# Interface variants of a minibinder against a DUF306 protein

An isoleucine on an exposed β-strand formed the centre of the binding site on the target, a DUF306 domain-containing protein from Rhodobacterales. A 63-residue minibinder paired its first strand with this one and gathered several nonpolar side chains around the isoleucine. All structures and outcomes here were predicted rather than measured, and real binding may differ.

Target sequence: MNVLAMSLLILAACNDETLSGYAPEKTTWVWQELDGGPAPARASLKLDPRGQVSGQAPCNSYSAKVTVPYPWFELGNIIASRRACPELAAETAYFSALKAMSLAEVSGDTLLLNNDAGRDMLFVASP

Starting binder sequence: SINLEPFQDLFFFFYTDDGETIIFESPQEWYQYALDNGFTDEEIYEVMKEAYIYEYGDDKGLQ

The two are predicted to dock like this:
């Protein structure tokens, strides 16, 4: 087996190549910015092993998965509670932005999600 | 499996990859749909538990 073939096997056998494998465990990431401006409402996400994502959107709790390896980002189906609240428009923006993101960067206490259309979301770690 | 009785007055939805929102008449239907679409009991319960705490103020009714 050549070195290239072993590298491919190692990548296929890695425990967690998703964003969660590159972020500190048990960290709540609090939404700070959308597209260079302040986040329109409070929201958070947590990264658990094997690409699990959960958190509190502006109105509702949610869970989803990231299915691609870091530094790529792609959020799959979302399950969530469904309650009315004043921040529902901000929640739609939150979920819509998350679904549009294709890249992630973890750097110290910051998590940046972005895409090639110039959209971005900035989160800051909460201890 | 999850005891769904505490959640009967709460509502839930599923947001698909296509951007569709599916709203369910009962927690039971939503729970089964989430399972059928690759969510685990733990992932589903986390959503339900947080919704419960938001609505009722704590999780003491989930004992």
């Amino acid at each position: 087996m050549n070195v290239l073939a072993m590298s491919l096997l190692i990548l296929a056998a890695c425990n967690d190549e998703t964003l969660s494998g590159y972020a500190p465990e048990k960290t709540t990431w609090v939404w700070q910015e959308l597209d260079g401006g302040p986040a329109p409402a409070r929201a958070s996400l947590k990264l658990d092993p094997r690409g699990q994502v959960s958190g509190q959107a502006p109105c509702n709790s949610y869970s989803a998965k990231v299915t691609v390896p870091y530094p790529w980002f792609e959020l799959g189906n979302i399950i969530a509670s469904r309650r009315a609240c004043p921040e529902l428009a901000a929640e739609t923006a939150y979920f819509s932005a998350l679904k549009a993101m294709s890249l992630a960067e973890v750097s110290g206490d910051t998590l940046l999600l972005n895409n090639d259309a110039g959209r971005d979301m900035l989160f800051v770690a909460s201890p | 499996s999850i005891n769904l009785e505490p959640f009967q007055d709460l509502f839930f939805f599923f947001y698909t990859d296509d951007g569709e929102t599916i709203i369910f008449e009962s927690p039971q239907e939503w729970y089964q749909y989430a399972l059928d679409n690759g969510f685990t009991d733990e992932e589903i319960y986390e959503v339900m538990k947080e919704a419960y705490i938001y609505e009722y103020g704590d999780d003491k009714g989930l004992q």

Initially, binder Phe11, Phe13 and Tyr15 formed main-chain hydrogen bonds with target Arg82, Ala80 and Ile78, respectively. The central isoleucine, target Ile79, was surrounded by binder Phe14, Trp30, Phe39, Ile44 and Val47. Salt bridges joined binder Asp17 to target Lys99 and binder Glu43 to target Lys65. Each mutation was made in the best binder so far, termed the reference, and judged against it.

## The binder strands

The Phe12His design was far inferior to the starting reference by the score. Phe12, in the binder's first strand, had rested against target Ser81, and with histidine there the binder could not be placed reliably. The smaller, more polar ring may have been a poor substitute for the phenyl surface beside the paired strands.

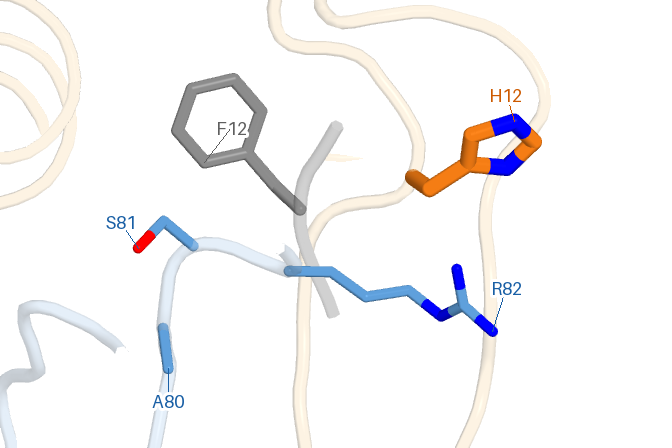
Phe12His overlaid on the reference pose, with the old side chain in gray, the new one in orange and target Ala80, Ser81 and Arg82 in blue. Here and below, any dashes link polar atoms that lie close in one sampled model; the description keeps to bonds found in a majority of the models.

Phe14Tyr, further along the same strand, left predicted binding essentially unchanged and was not retained. Tyrosine preserved the ring's contacts with target Asn77 and Ile79 and added a hydrogen bond to Asn77. Such a bond replaces others made with water, which may explain why it brought no clear gain.

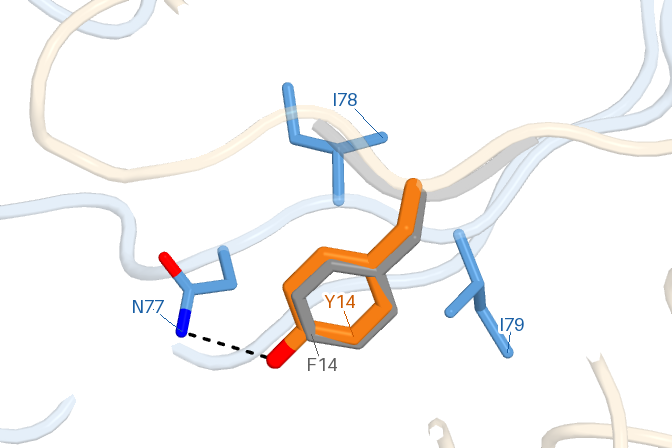
Phe14Tyr beside target Asn77, Ile78 and Ile79.

The Phe14Val design was predicted to bind more tightly and became the reference. Valine kept the contact with target Ile79 but no longer reached Asn77. Among the accompanying shifts, binder Ala34 replaced Ile44 against target Ile79, while binder Tyr15 and Val47 reached target Ser96 and Ser81, respectively. Valine's β-branched side chain suits a strand, and its smaller size may have let the binder settle better around Ile79.

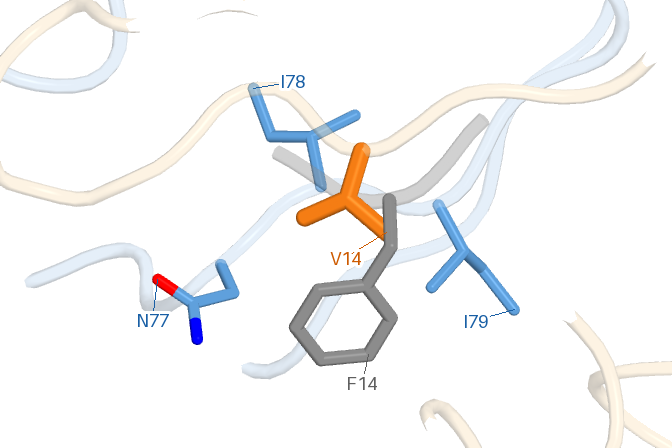
Phe14Val with target Asn77, Ile78 and Ile79.

Ile23Trp, in the second strand, scored about level with the reference and was set aside. Both side chains lay against target Arg82, so the larger ring found no new partner. Elsewhere, a hydrogen bond between binder Tyr54 and target Arg83 disappeared.

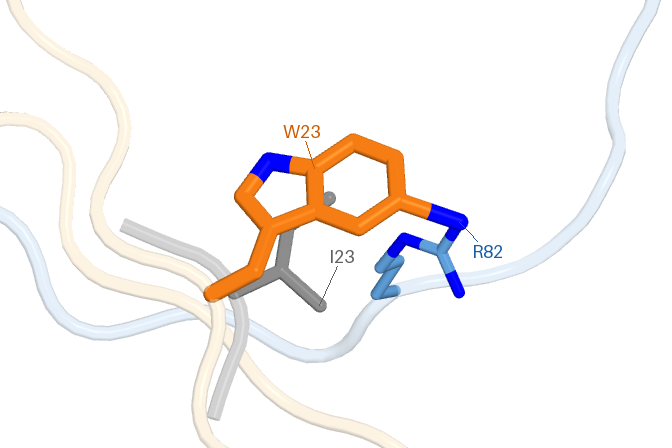
Ile23Trp next to target Arg82.

## The central cluster and adjoining strand

With Val47His, in the second helix, predicted binding was much weaker. Valine had fitted against target Tyr62, Ser63, Ile79, Ala80 and Ser81, with its backbone hydrogen-bonded to Ser61. Histidine formed hydrogen bonds to target Ser63 and the Ser81 backbone, but gave up the Ile79 contact and the bond to Ser61. The new polar interactions apparently could not compensate for the loss of a compact nonpolar fit.

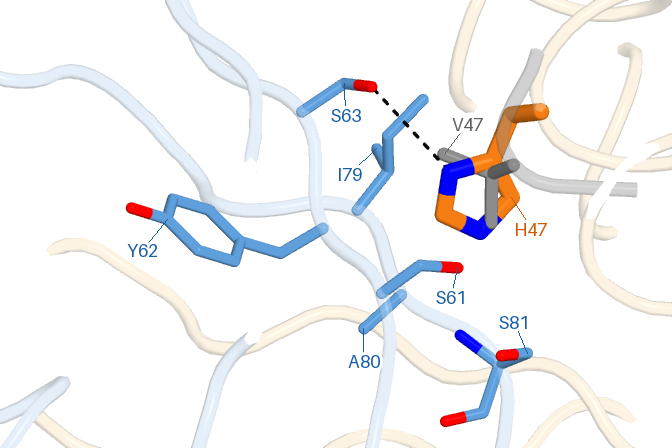
Val47His among target Ser61, Tyr62, Ser63, Ile79, Ala80 and Ser81.

Phe12Ile made the design far less likely to bind, by the model. Whereas phenylalanine had contacted target Ser81, the isoleucine variant had no dependable placement on the target. Isoleucine is hydrophobic and favors strands, which suggested that these properties alone were insufficient here.

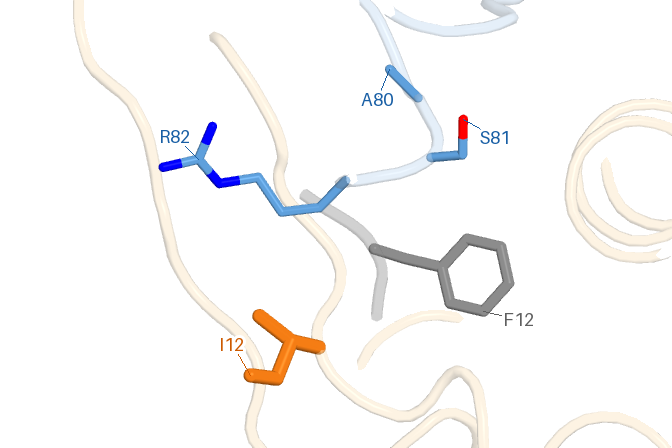
Phe12Ile superimposed on the reference pose near target Ala80, Ser81 and Arg82.

The Phe39Met design was expected to be a much weaker binder. From the loop between the binder's helices, Phe39 had covered target Ser63, Ala64 and Ile79; with methionine, the arrangement of the complex became uncertain. A flexible chain may have been unable to reproduce the broad, rigid face of the ring.

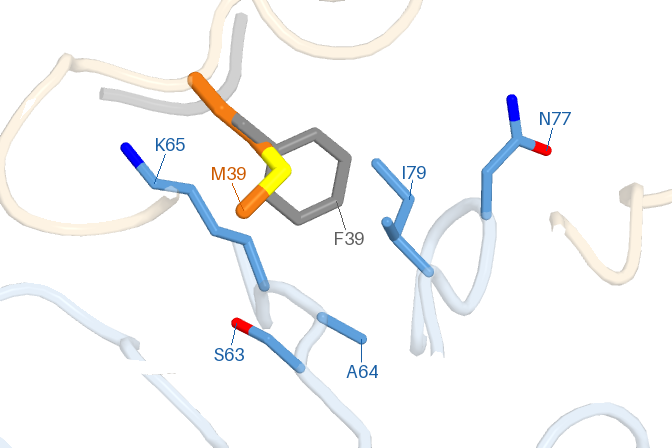
Phe39Met with target Ser63, Ala64, Lys65, Asn77 and Ile79.

Phe12Met was markedly inferior by the score. Methionine still touched target Ser81, as phenylalanine had, while binder Val14 gained a contact with target Asn77 and binder Tyr54 lost its hydrogen bond to target Arg83. These modest changes did not readily explain so large a decline.

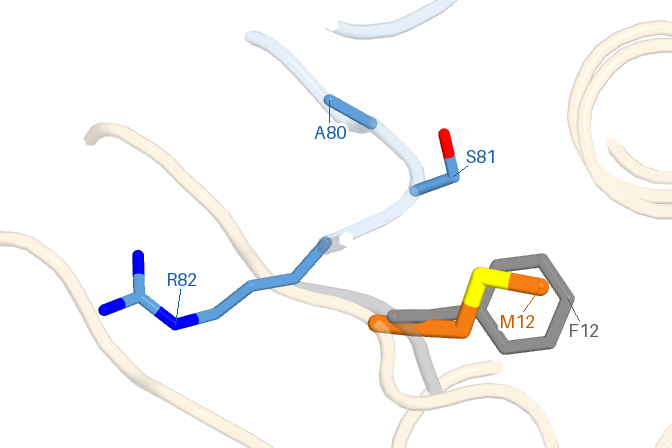
Phe12Met alongside target Ala80, Ser81 and Arg82.

For Phe12Ser, predicted binding was weaker than for the reference. Serine lost the contact with target Ser81, and the strand pairing moved by one residue: target Arg82 bonded to the backbone of binder Ser12 instead of Phe11, and target Ala80 to that of binder Val14 instead of Phe13. Phenylalanine may therefore have helped hold the strands in register.

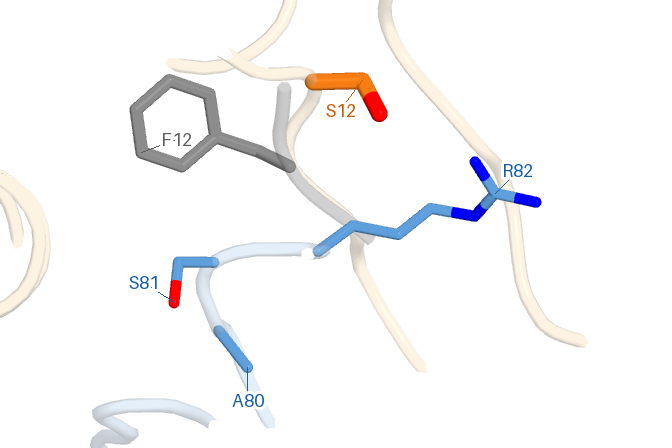
Phe12Ser near target Ala80, Ser81 and Arg82.

The Val47Ala design was much less likely to bind, by the model. Valine had spanned the target strands carrying Tyr62 and Ile79, whereas alanine yielded no trustworthy arrangement of the two proteins. Together with the histidine result, this suggested a need for enough nonpolar bulk to fill the space without crowding it.

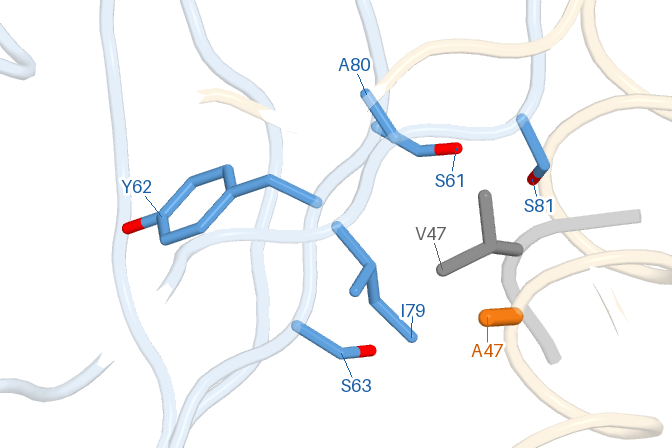
Val47Ala facing target Ser61 to Ser63 and Ile79 to Ser81.

The design carrying Phe12Asn was predicted to bind far more weakly. Asparagine took over the main-chain bond to target Arg82 from binder Phe11, which now touched target Ser81 in its place, and binder Phe13 lost its pairing with target Ala80. This again suggested a role for Phe12 in aligning the strand, although the contacts did not show why serine had cost less than the other replacements.

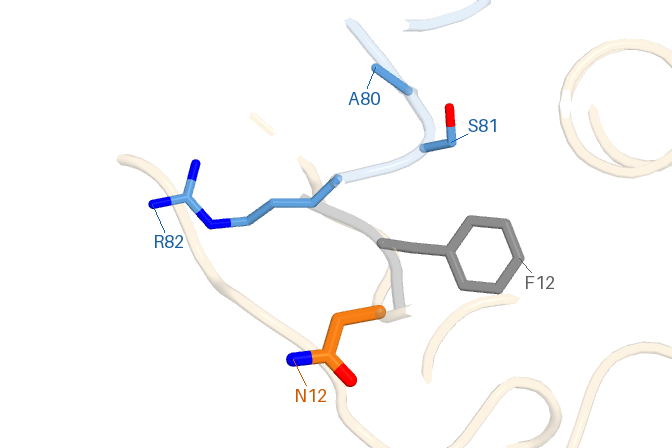
Phe12Asn with target Ala80, Ser81 and Arg82.

Phe39Ala was far inferior by the score, leaving the Phe14Val design as the reference. Of the target patch formed by Ser63, Ala64 and Ile79, alanine only grazed Ile79. A new hydrogen bond from the binder Gly38 backbone to target Lys65 evidently did not make up the difference. As with methionine, loss of the aromatic face was a plausible cause.

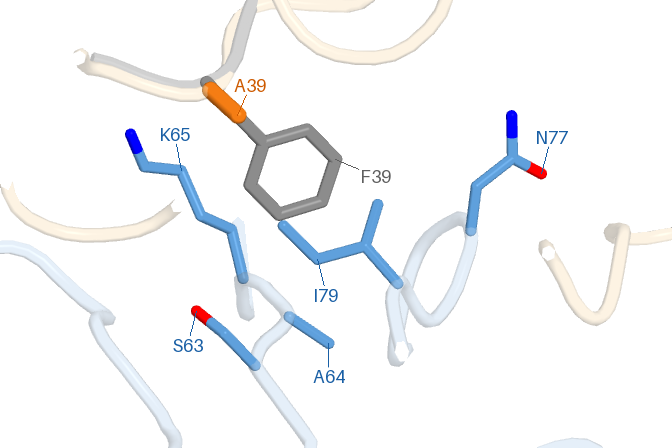
Phe39Ala opposite target Ser63, Ala64, Lys65, Asn77 and Ile79.

## The rim and outer surface

Phe11Trp, in the loop before the first strand, made little difference to predicted binding and was not kept. Like phenylalanine, tryptophan lay against target Arg82 and paired with its backbone. Binder Val14 shifted from target Ile79 to Asn77, among other small changes, but the larger ring itself gained no new partner.

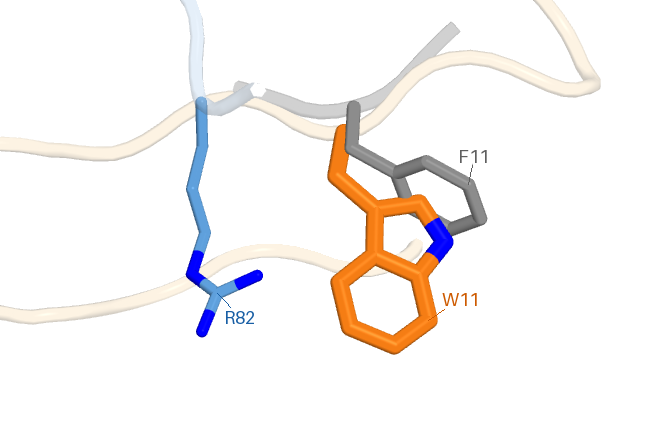
Phe11Trp beside target Arg82.

The Ile23Leu design was about as likely to bind as the reference, by the model, and did not replace it. Leucine maintained isoleucine's contact with target Arg82. Given the similar result with tryptophan, this position seemed tolerant of different hydrophobic shapes.

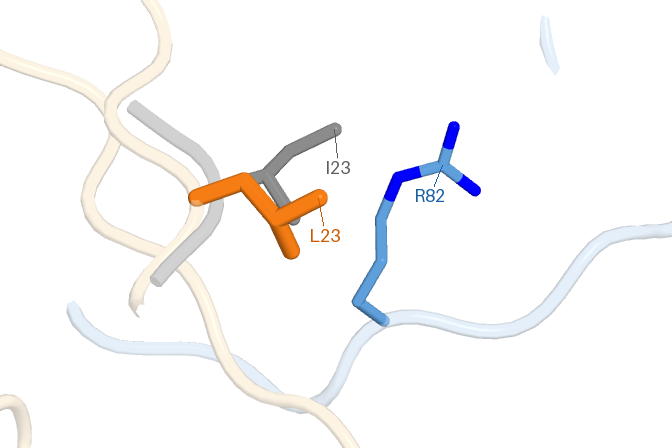
Ile23Leu against target Arg82.

Gln28Glu was neither superior nor inferior by the score and was not carried forward. Neither residue made a persistent contact with the target from this site in the first helix, so the added negative charge presumably faced solvent.

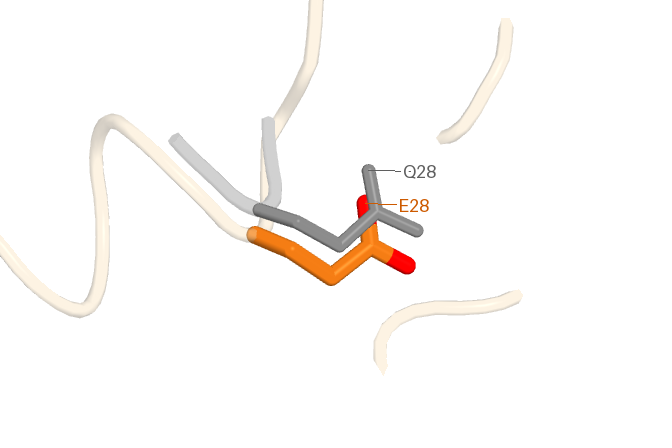
Gln28Glu, with no target residue near enough to be shown.

Predicted binding was largely unaffected by Glu43Ile, and the reference stood. At this position in the second helix, isoleucine preserved the contact with target Gln52 but could not form the salt bridge to target Lys65. That bridge may have contributed little, or its loss may have been offset by other shifts, including a new hydrogen bond between binder Tyr33 and target Asn77.

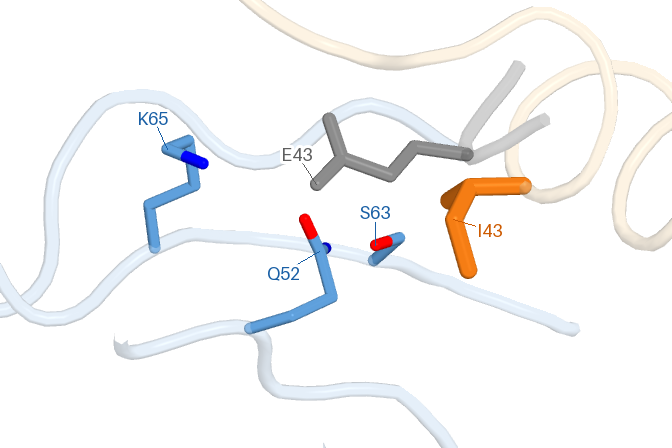
Glu43Ile near target Gln52, Ser63 and Lys65.

Glu50Ser, later in the same helix, was expected to bind comparably and was not adopted. Glutamate had leaned against target Ser61, which the shorter serine scarcely reached. This peripheral contact therefore appeared to matter little.

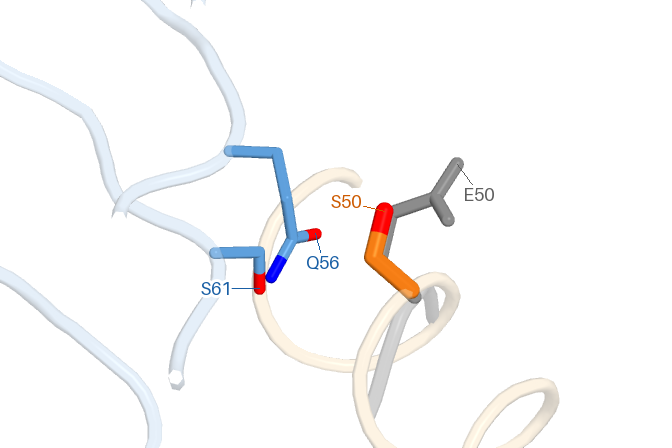
Glu50Ser with target Gln56 and Ser61.

## The ends of the paired strand

The Phe11Glu design was expected to be a stronger binder and became the reference, now carrying Phe11Glu/Phe14Val. Glutamate kept the main-chain bond to target Arg82 and replaced the ring's contact with a salt bridge to that residue; binder Val14 also gained a contact with target Asn77. Since tryptophan had made little difference here, the gain plausibly came from pairing a carboxylate with the positively charged guanidinium group.

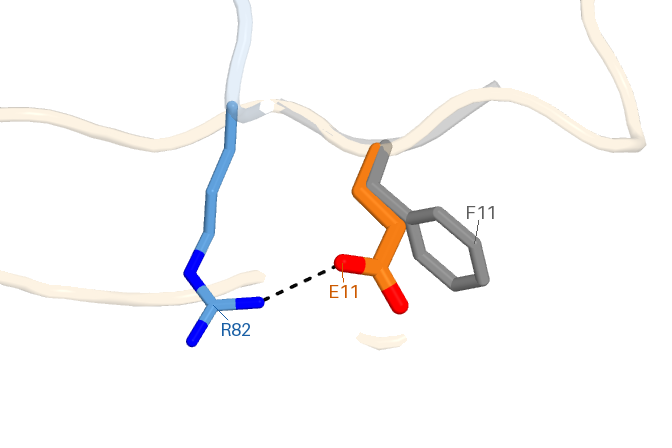
Phe11Glu next to target Arg82.

With Tyr15Ile, predicted binding was stronger, and the mutation was retained. Isoleucine preserved the backbone pairing with target Ile78 and the contacts with Ile78, Phe95 and Lys99, but no longer reached target Ser96. Target Lys99 exchanged its salt bridge with binder Asp17 for hydrogen bonds to the backbones of binder Thr16 and Asp17. A compact, strand-favoring side chain may have suited the nonpolar patch between the target's strand and helix while letting the lysine approach the binder backbone.

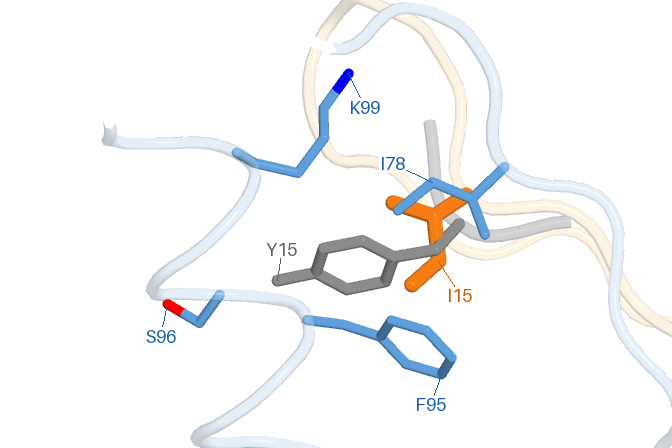
Tyr15Ile among target Ile78, Phe95, Ser96 and Lys99.

## The complete interface

The best design overall, Phe11Glu/Phe14Val/Tyr15Ile, was far superior to the start by the score, and its interface was predicted with confidence.

Final binder sequence: SINLEPFQDLEFFVITDDGETIIFESPQEWYQYALDNGFTDEEIYEVMKEAYIYEYGDDKGLQ

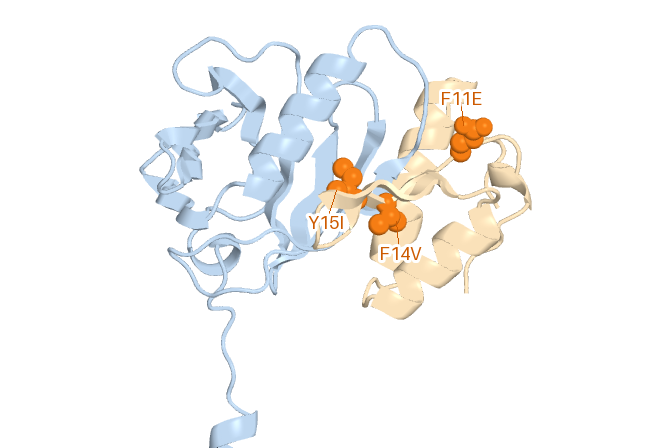
The whole final complex, with the target in pale blue, the binder in pale orange and the Phe11Glu/Phe14Val/Tyr15Ile side chains as orange spheres.

The predictions favored a binder strand paired in register with target Ile78, Ala80 and Arg82, beside a nonpolar cluster around target Ile79. Binder Phe12, Phe39 and Val47 appeared to carry this arrangement, since every replacement tried weakened predicted binding. The preferred side chains were thus phenyl rings at 12 and 39 and a compact, branched one at 47. Binder Phe13 and Trp30 also contacted the central target strand but were not varied.

Around this core, the model preferred β-branched aliphatic residues to aromatic ones at binder positions 14 and 15, and an acidic residue at 11 opposite target Arg82. Binder positions 23, 28, 43 and 50 tolerated the mutations tried without clear benefit. The predictions argued against removing the phenyl ring at 12 or 39, shrinking Val47, or trading its close nonpolar fit for a larger polar group, even one offering new hydrogen bonds.